Binding a greasy patch among charges on thiamine-phosphate synthase

This site on thiamine-phosphate synthase from Moorella thermoacetica sets exposed leucine, valine and alanine side chains beside arginines and acidic residues. A binder has to cover the nonpolar surface while leaving those charges either solvated or paired. The binder here is a helical miniprotein of 69 residues.

Target sequence: MPQWDLYVVITTKLGGGRPTLELVRGALAGGATAIQLREKELPARELVELGRAIRELTRDAGATFIVNDRLDIALAVEADGLHIGQEDLPAPVARKLLGPEKILGVSAGTTDEARQAEVDGADYLGVGSIFATGSKGDAGSPIGLEGLRAIRAAVKIPIVGIGGINPDNAAGVIAAGADGVSVISAVIGAADVAAAARRLREVVTRARGK

Starting binder: SIDLPEQLRTIQSLVDRGKLSEALQLLFALYALGVLNEQEARDKFRGFGLHKDPDIAEDFEEFIARVNQ

Co-folded model of the target and the binder:
Amino acid sequence: MPQWDLYVVITTKLGGGRPTLELVRGALAGGATAIQLREKELPARELVELGRAIRELTRDAGATFIVNDRLDIALAVEADGLHIGQEDLPAPVARKLLGPEKILGVSAGTTDEARQAEVDGADYLGVGSIFATGSKGDAGSPIGLEGLRAIRAAVKIPIVGIGGINPDNAAGVIAAGADGVSVISAVIGAADVAAAARRLREVVTRARGK
Amino acid sequence: SIDLPEQLRTIQSLVDRGKLSEALQLLFALYALGVLNEQEARDKFRGFGLHKDPDIAEDFEEFIARVNQ
């Protein structure tokens, strides 16, 4: 069973110019249990090369490796699974092509989306945004802990909370029913990535009572 | 087991709805899984009209080259 405690999303744009593999190594050293490769603007060749390197790092650390959006890349780099949003490939299509053993994660922000993803064969949900993460000009519509609780009550599969999560609020996300937390800048934006991951992992572990 | 005719219909549906990146992803998945060989993938790529979008065409050639290594 995959461990969803600390699910770190890796994107080159938010790493402050540091090499992407250094961000991955730091997250893993700090106790990330899952790594998502999320990259929208790299050419396919570079993305495959990067994904293969992350595959090896995650294999060595015993962490789960998920690719965002790109089914073709997930297959090419032999990721453990794929994560898709509501505007990406349809979940039933992704499920069929991944086969029954690869992990399928689906984003959900409402109980209807969560129920449908479970029916469609998702193995876990990425639920959010839980807290506000908007930029200037964006209208953020966080679902809050109430939205998370509603989704938890509607489905049985694992939930990973995402959106605005940090060490000060992660315990509340777990208490509301999440099985783990997913973060981007709270870890890969930190000066010391491993220390940031470790701090957040400790909060989650304590909140889960493990 | 993969039903190729069904997947080709899905690709066509994505193309018809303007979801070209998603259509390309499915086509590549069929290639990466060995359901299509390279020539078959190239024939379908052109048959779906995906070659007409320059960003899609660039991604296609880069991915084919990389998977062949």

All structures and binding effects below are computational predictions, with no experimental measurement behind them. Each trial modifies the template, meaning the best design so far, and is compared with it.

Trial 1 combines I2L/E22D/Q25D. The binder's Ile2, in a loop, touches target Leu97. On helix 2, Glu22 rests against target Leu89, while Gln25 lies along target Arg70 and Asp72 and hydrogen-bonds to the backbone of Leu71. The variant ranks lower and has no reliable predicted pose. Aspartate may be too short to keep the helix 2 contacts, but the three effects cannot be separated.

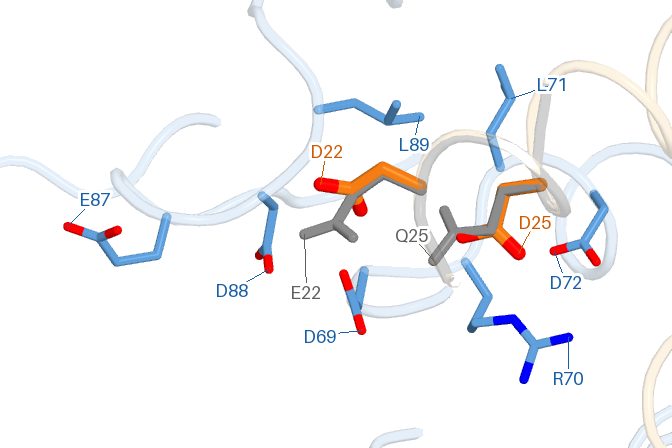
Q25D and E22D, laid onto the template's pose near target Arg70, Leu71, Asp72 and Leu89, with old side chains gray, new ones orange and target residues blue. In every panel, a dashed line is a polar contact in that particular model; the description keeps to bonds found in a majority of the models.

Trial 2, L30W, enlarges a helix 2 leucine that only grazes target Leu97. Predicted affinity decreases, and the binder's placement becomes uncertain. There may be too little room for an indole ring.

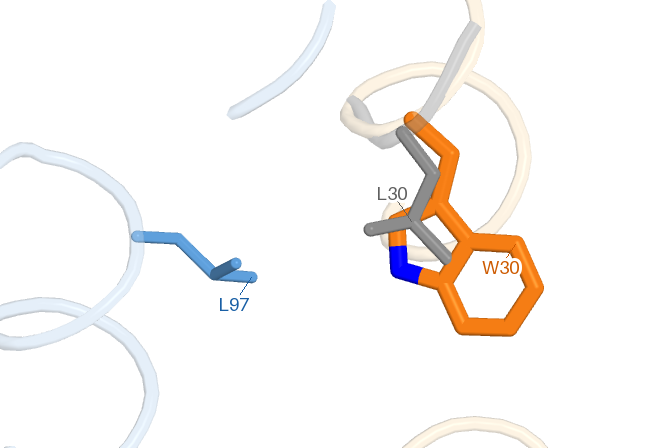
L30W beside target Leu97.

Trial 3, K19M, removes the charge from a loop lysine that has no lasting contact with the target. This variant is expected to be a weaker binder. It yields no dependable pose, and the contacts do not explain the loss.

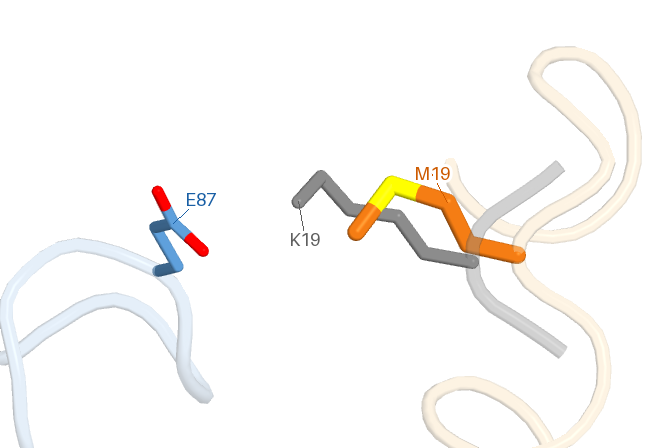
K19M with target Glu87.

In trial 4, L26F puts a ring in place of the helix 2 leucine nestled among target Leu89, Val93 and Leu97. Predicted affinity is lower. The binding geometry is unresolved, though phenylalanine is plausibly too bulky for this spot.

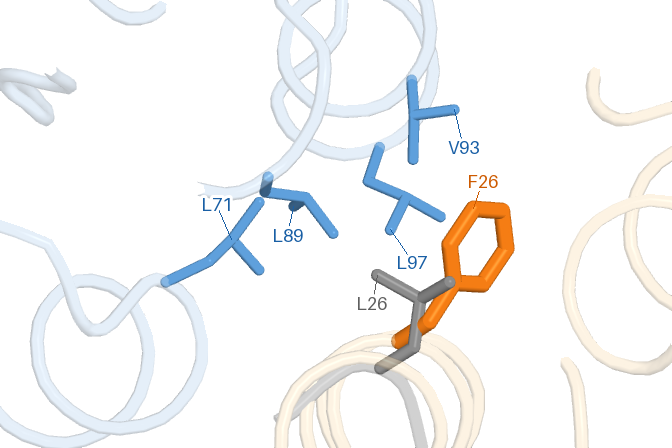
L26F among target Leu71, Leu89, Val93 and Leu97.

Trial 5, Q25S, shortens the binder glutamine that reaches the backbone of target Leu71. The design ranks lower and cannot be placed with confidence. Serine, like aspartate earlier, probably cannot span the distance needed for that hydrogen bond.

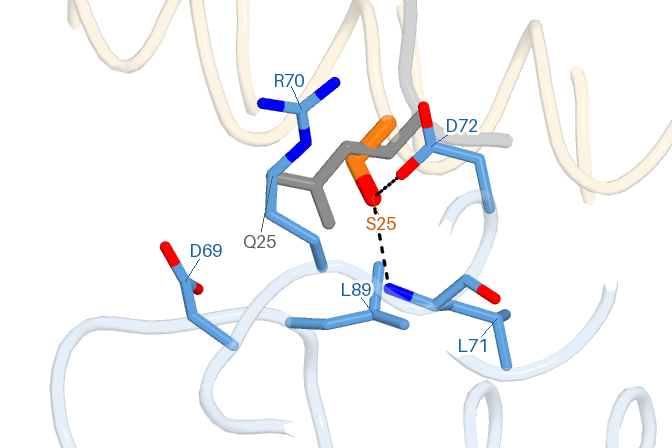
Q25S near target Arg70, Leu71 and Asp72.

Trial 6 makes F63L on helix 4, where the ring sits against target Ala44, Asp72, Ile73 and Ala76. Predicted affinity decreases, and no trustworthy pose emerges. Leucine keeps the hydrophobic character but likely covers less of this surface. The starting design remains the template.

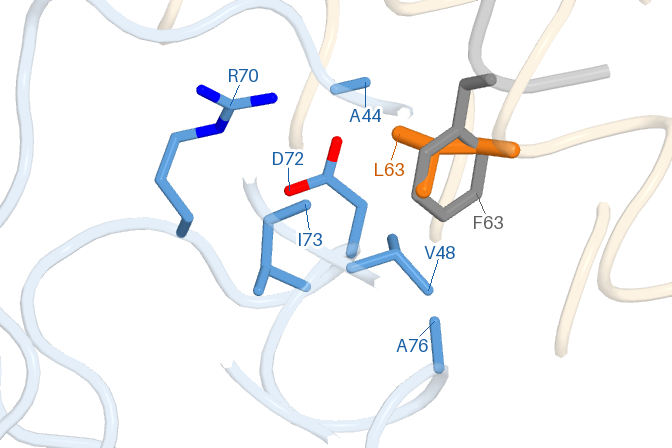
F63L with target Ala44, Asp72, Ile73 and Ala76.

Trial 7, R66G, removes a helix 4 side chain that touches target Arg45, Val48 and Glu49, forming a salt bridge with the glutamate while holding its positive charge near the arginine. Predicted affinity is much higher. The backbone of binder Gly66 now hydrogen-bonds to target Arg52. Elsewhere, binder Ala32 gains contact with target Leu75 and Ala76, and binder Glu62 with target Pro43. Shedding bulk, and perhaps repulsion, seems to let the binder settle closer, outweighing the lost salt bridge and glycine's usual cost in a helix. R66G enters the template.

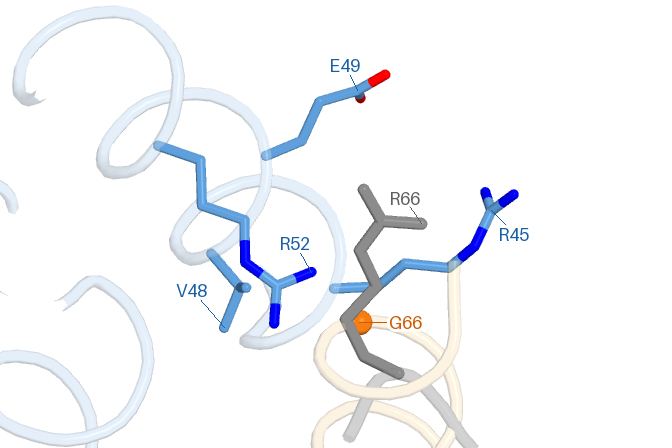
R66G with target Arg45, Val48, Glu49 and Arg52.

Trial 8, L33W, alters a helix 2 leucine lying against target Leu75 and Leu97. The result ranks far lower, with no credible bound arrangement. Tryptophan probably overfills a space that suits leucine.

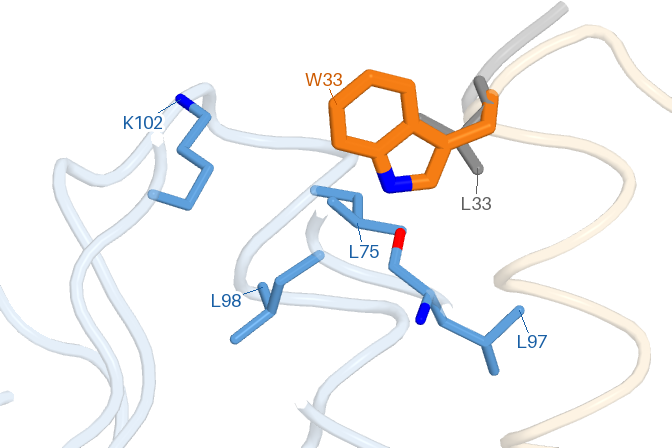
L33W near target Leu75, Leu97, Leu98 and Lys102.

Trial 9, E22F, exchanges the helix 2 glutamate resting on target Leu89 for an aromatic residue. Predicted affinity increases. The ring touches target Asp88 as well as Leu89, while binder Glu6 and Leu30 gain packing against target Lys96 and Leu97, respectively. A nonpolar face likely covers leucine better than a carboxylate does, especially with acidic target residues nearby. E22F is carried forward alongside R66G.

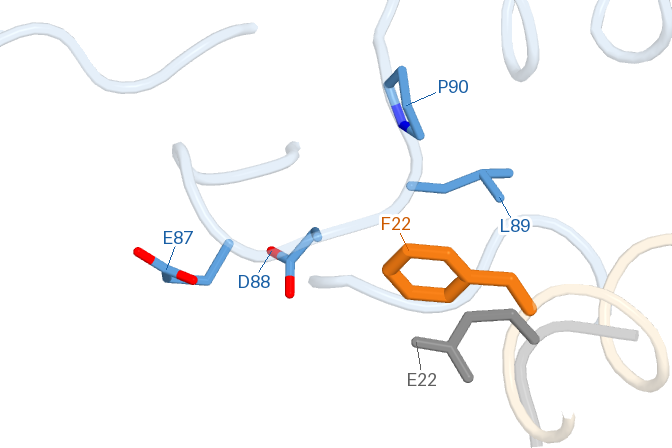
E22F beside target Glu87, Asp88, Leu89 and Pro90.

Trial 10, F63I, returns to the binder ring that covers target Ala44, Asp72, Ile73 and Ala76. The variant is expected to be a weaker binder. Isoleucine only brushes target Ala44, Arg70 and Asp72, and several contacts elsewhere disappear, although binder Glu62 gains a hydrogen bond to the backbone of target Arg45. Together with F63L, this suggests that the broad, flat ring matters beyond its hydrophobicity.

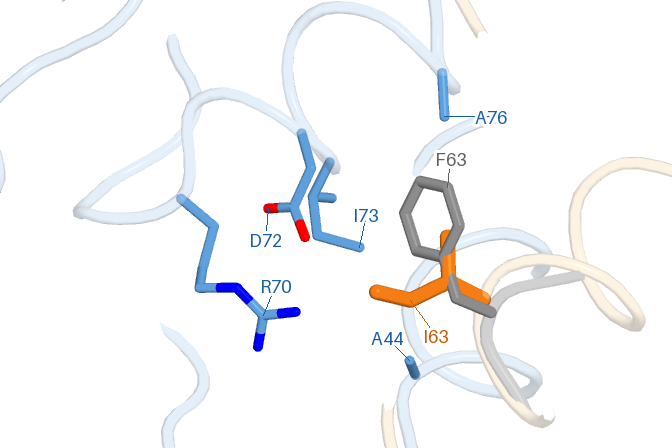
F63I with target Ala44, Arg70, Asp72, Ile73 and Ala76.

Trial 11 combines L26V/G47S/A65E. Binder Leu26 contacts target Leu89, Val93 and Leu97; Gly47, on binder helix 3, has no persistent partner; and Ala65, on helix 4, touches target Arg45. Predicted affinity is about the same, so the template stands. Binder Val26 keeps only target Leu97, but binder Thr10 picks up target Val93, possibly compensating. The new serine makes no stable contact, and the new glutamate leans on target Arg45 without forming a salt bridge.

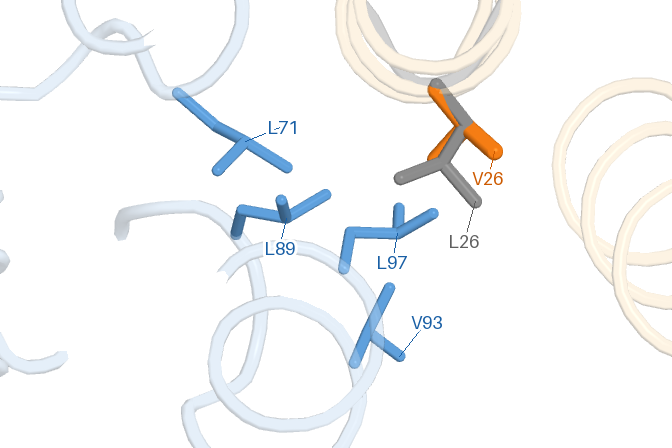
L26V among target Leu71, Leu89, Val93 and Leu97.

Trial 12, G66M, gives a side chain to the binder glycine whose backbone bonds to target Arg52. Predicted affinity decreases sharply. Methionine touches target Arg45, Val48 and Glu49, as arginine did. The bond to target Arg52 is gone, and binder Glu62 loses both its contact with target Pro43 and a backbone hydrogen bond with target Arg45. Since methionine is neutral, bulk appears to be the main obstacle here, more than charge.

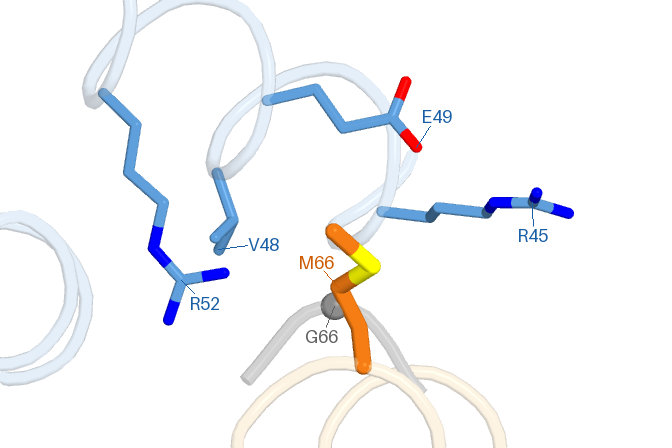
G66M with target Arg45, Val48, Glu49 and Arg52.

Trial 13, F28R, changes a helix 2 ring that lies against target Asp72. The design ranks about level with the template and is not kept. Arginine forms a salt bridge with that aspartate but also approaches target Arg70, so attraction and repulsion may cancel. Binder Gln69 also loses its hydrogen bonds to target Arg45 and Arg52.

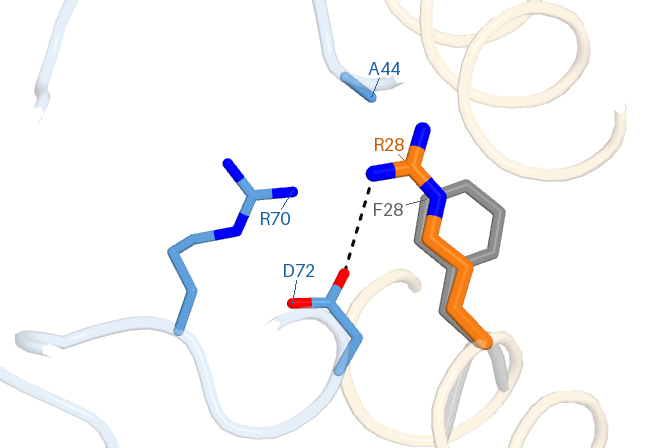
F28R near target Ala44, Arg70 and Asp72.

Trial 14 repeats L26F on the current template, where the leucine still meets target Leu89, Val93 and Leu97. Predicted affinity is again lower. This time a pose is available: the ring keeps target Val93 and Leu97, leaves Leu89, and reaches Leu71 and Lys96, while binder Glu6 loses its packing against that lysine. The larger residue may crowd its neighbors, so touching more of the target need not mean fitting it better.

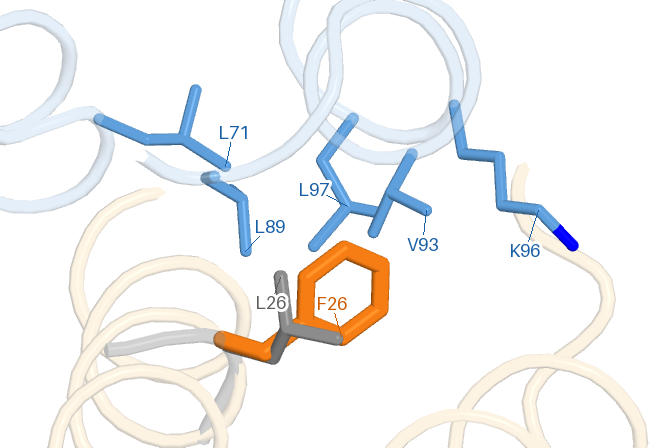
L26F with target Leu71, Leu89, Val93, Lys96 and Leu97.

Trial 15 makes L26V alone, shortening the same leucine in that nonpolar cluster. Predicted affinity is essentially unchanged, and the template keeps leucine. Valine again touches only target Leu97, binder Thr10 again meets target Val93, and a few other helix 2 contacts lapse. This position seems to tolerate shrinking better than growth.

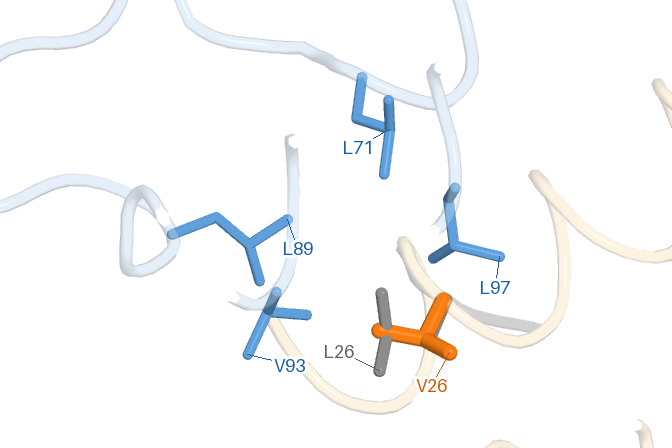
L26V with target Leu71, Leu89, Val93 and Leu97.

Trial 16, A32L, enlarges a helix 2 alanine facing target Leu75 and Ala76. It ranks about the same and is not carried forward. Leucine additionally reaches target Asp72, but contacts elsewhere are traded: binder Val67 gains target Val48, for example, while binder Glu62 loses target Pro43. The gains and losses probably balance.

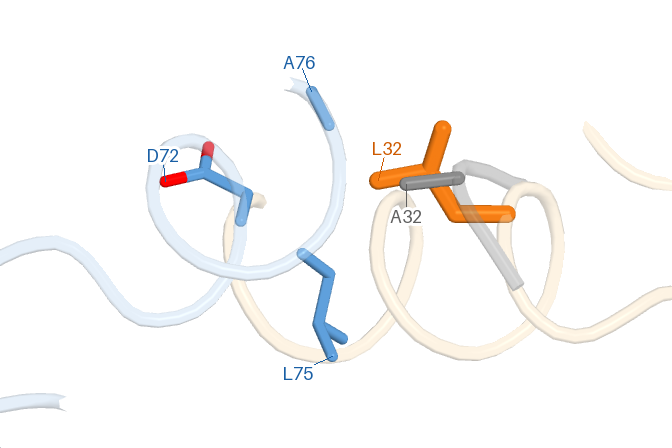
A32L beside target Asp72, Leu75 and Ala76.

Trial 17 combines L14F/F28N/A32V. Binder Leu14, on helix 1, has no consistent target contact, binder Phe28 lies on target Asp72, and binder Ala32 meets target Leu75 and Ala76. The variant is expected to be a stronger binder and becomes the template. Its Phe14 reaches target Leu89, Pro90 and Val93, its Asn28 hydrogen-bonds to target Asp72, and its Val32 keeps alanine's partners. Binder Asp59 gains a salt bridge with target Arg70, while binder Phe63 trades target Ala44 for Val48. Wider nonpolar coverage and a neutral partner for the aspartate could both help, but no single replacement can be credited.

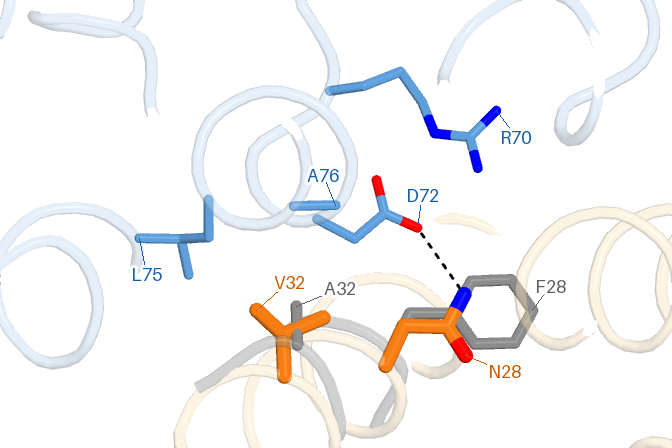
A32V and F28N near target Arg70, Asp72, Leu75 and Ala76.

The best design overall carries L14F/E22F/F28N/A32V/R66G. It ranks far higher than the start, and its interface is predicted with confidence.

Final binder: SIDLPEQLRTIQSFVDRGKLSFALQLLNALYVLGVLNEQEARDKFRGFGLHKDPDIAEDFEEFIAGVNQ

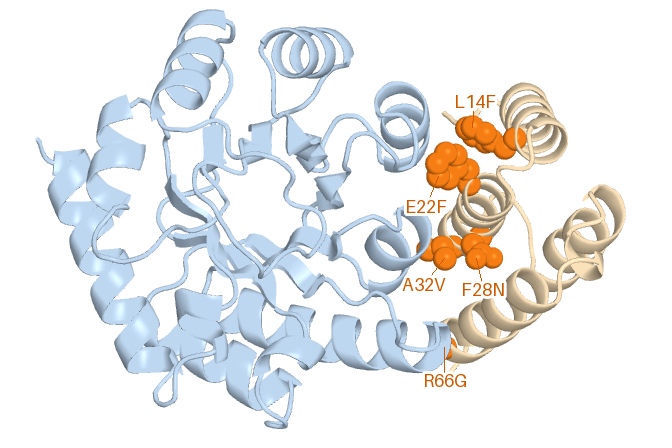
The whole final complex, with the target pale blue, the binder pale orange and side chains that differ from the start as orange spheres.

The predictions favor nonpolar cover of the right size over target Leu75, Leu89, Pro90, Val93 and Leu97. On the binder, that means phenylalanine at 22, leucine or valine at 26, and leucine at 33. Around target Asp72, they favor an aromatic ring at binder position 63 and a glutamine at 25, long enough to reach the target backbone. At binder position 66 they strongly favor glycine, whose backbone can bond to target Arg52. The binder's Phe14, Asn28 and Val32 are supported only as a set.

The predictions disfavor long side chains at binder position 66, tryptophan at 30 or 33, phenylalanine at 26, a short side chain at 25, and leucine or isoleucine at 63. Methionine at 19 also fares poorly, for no evident reason. A salt bridge to this target appears to offer little when it brings a positive charge close to one of the target's arginines.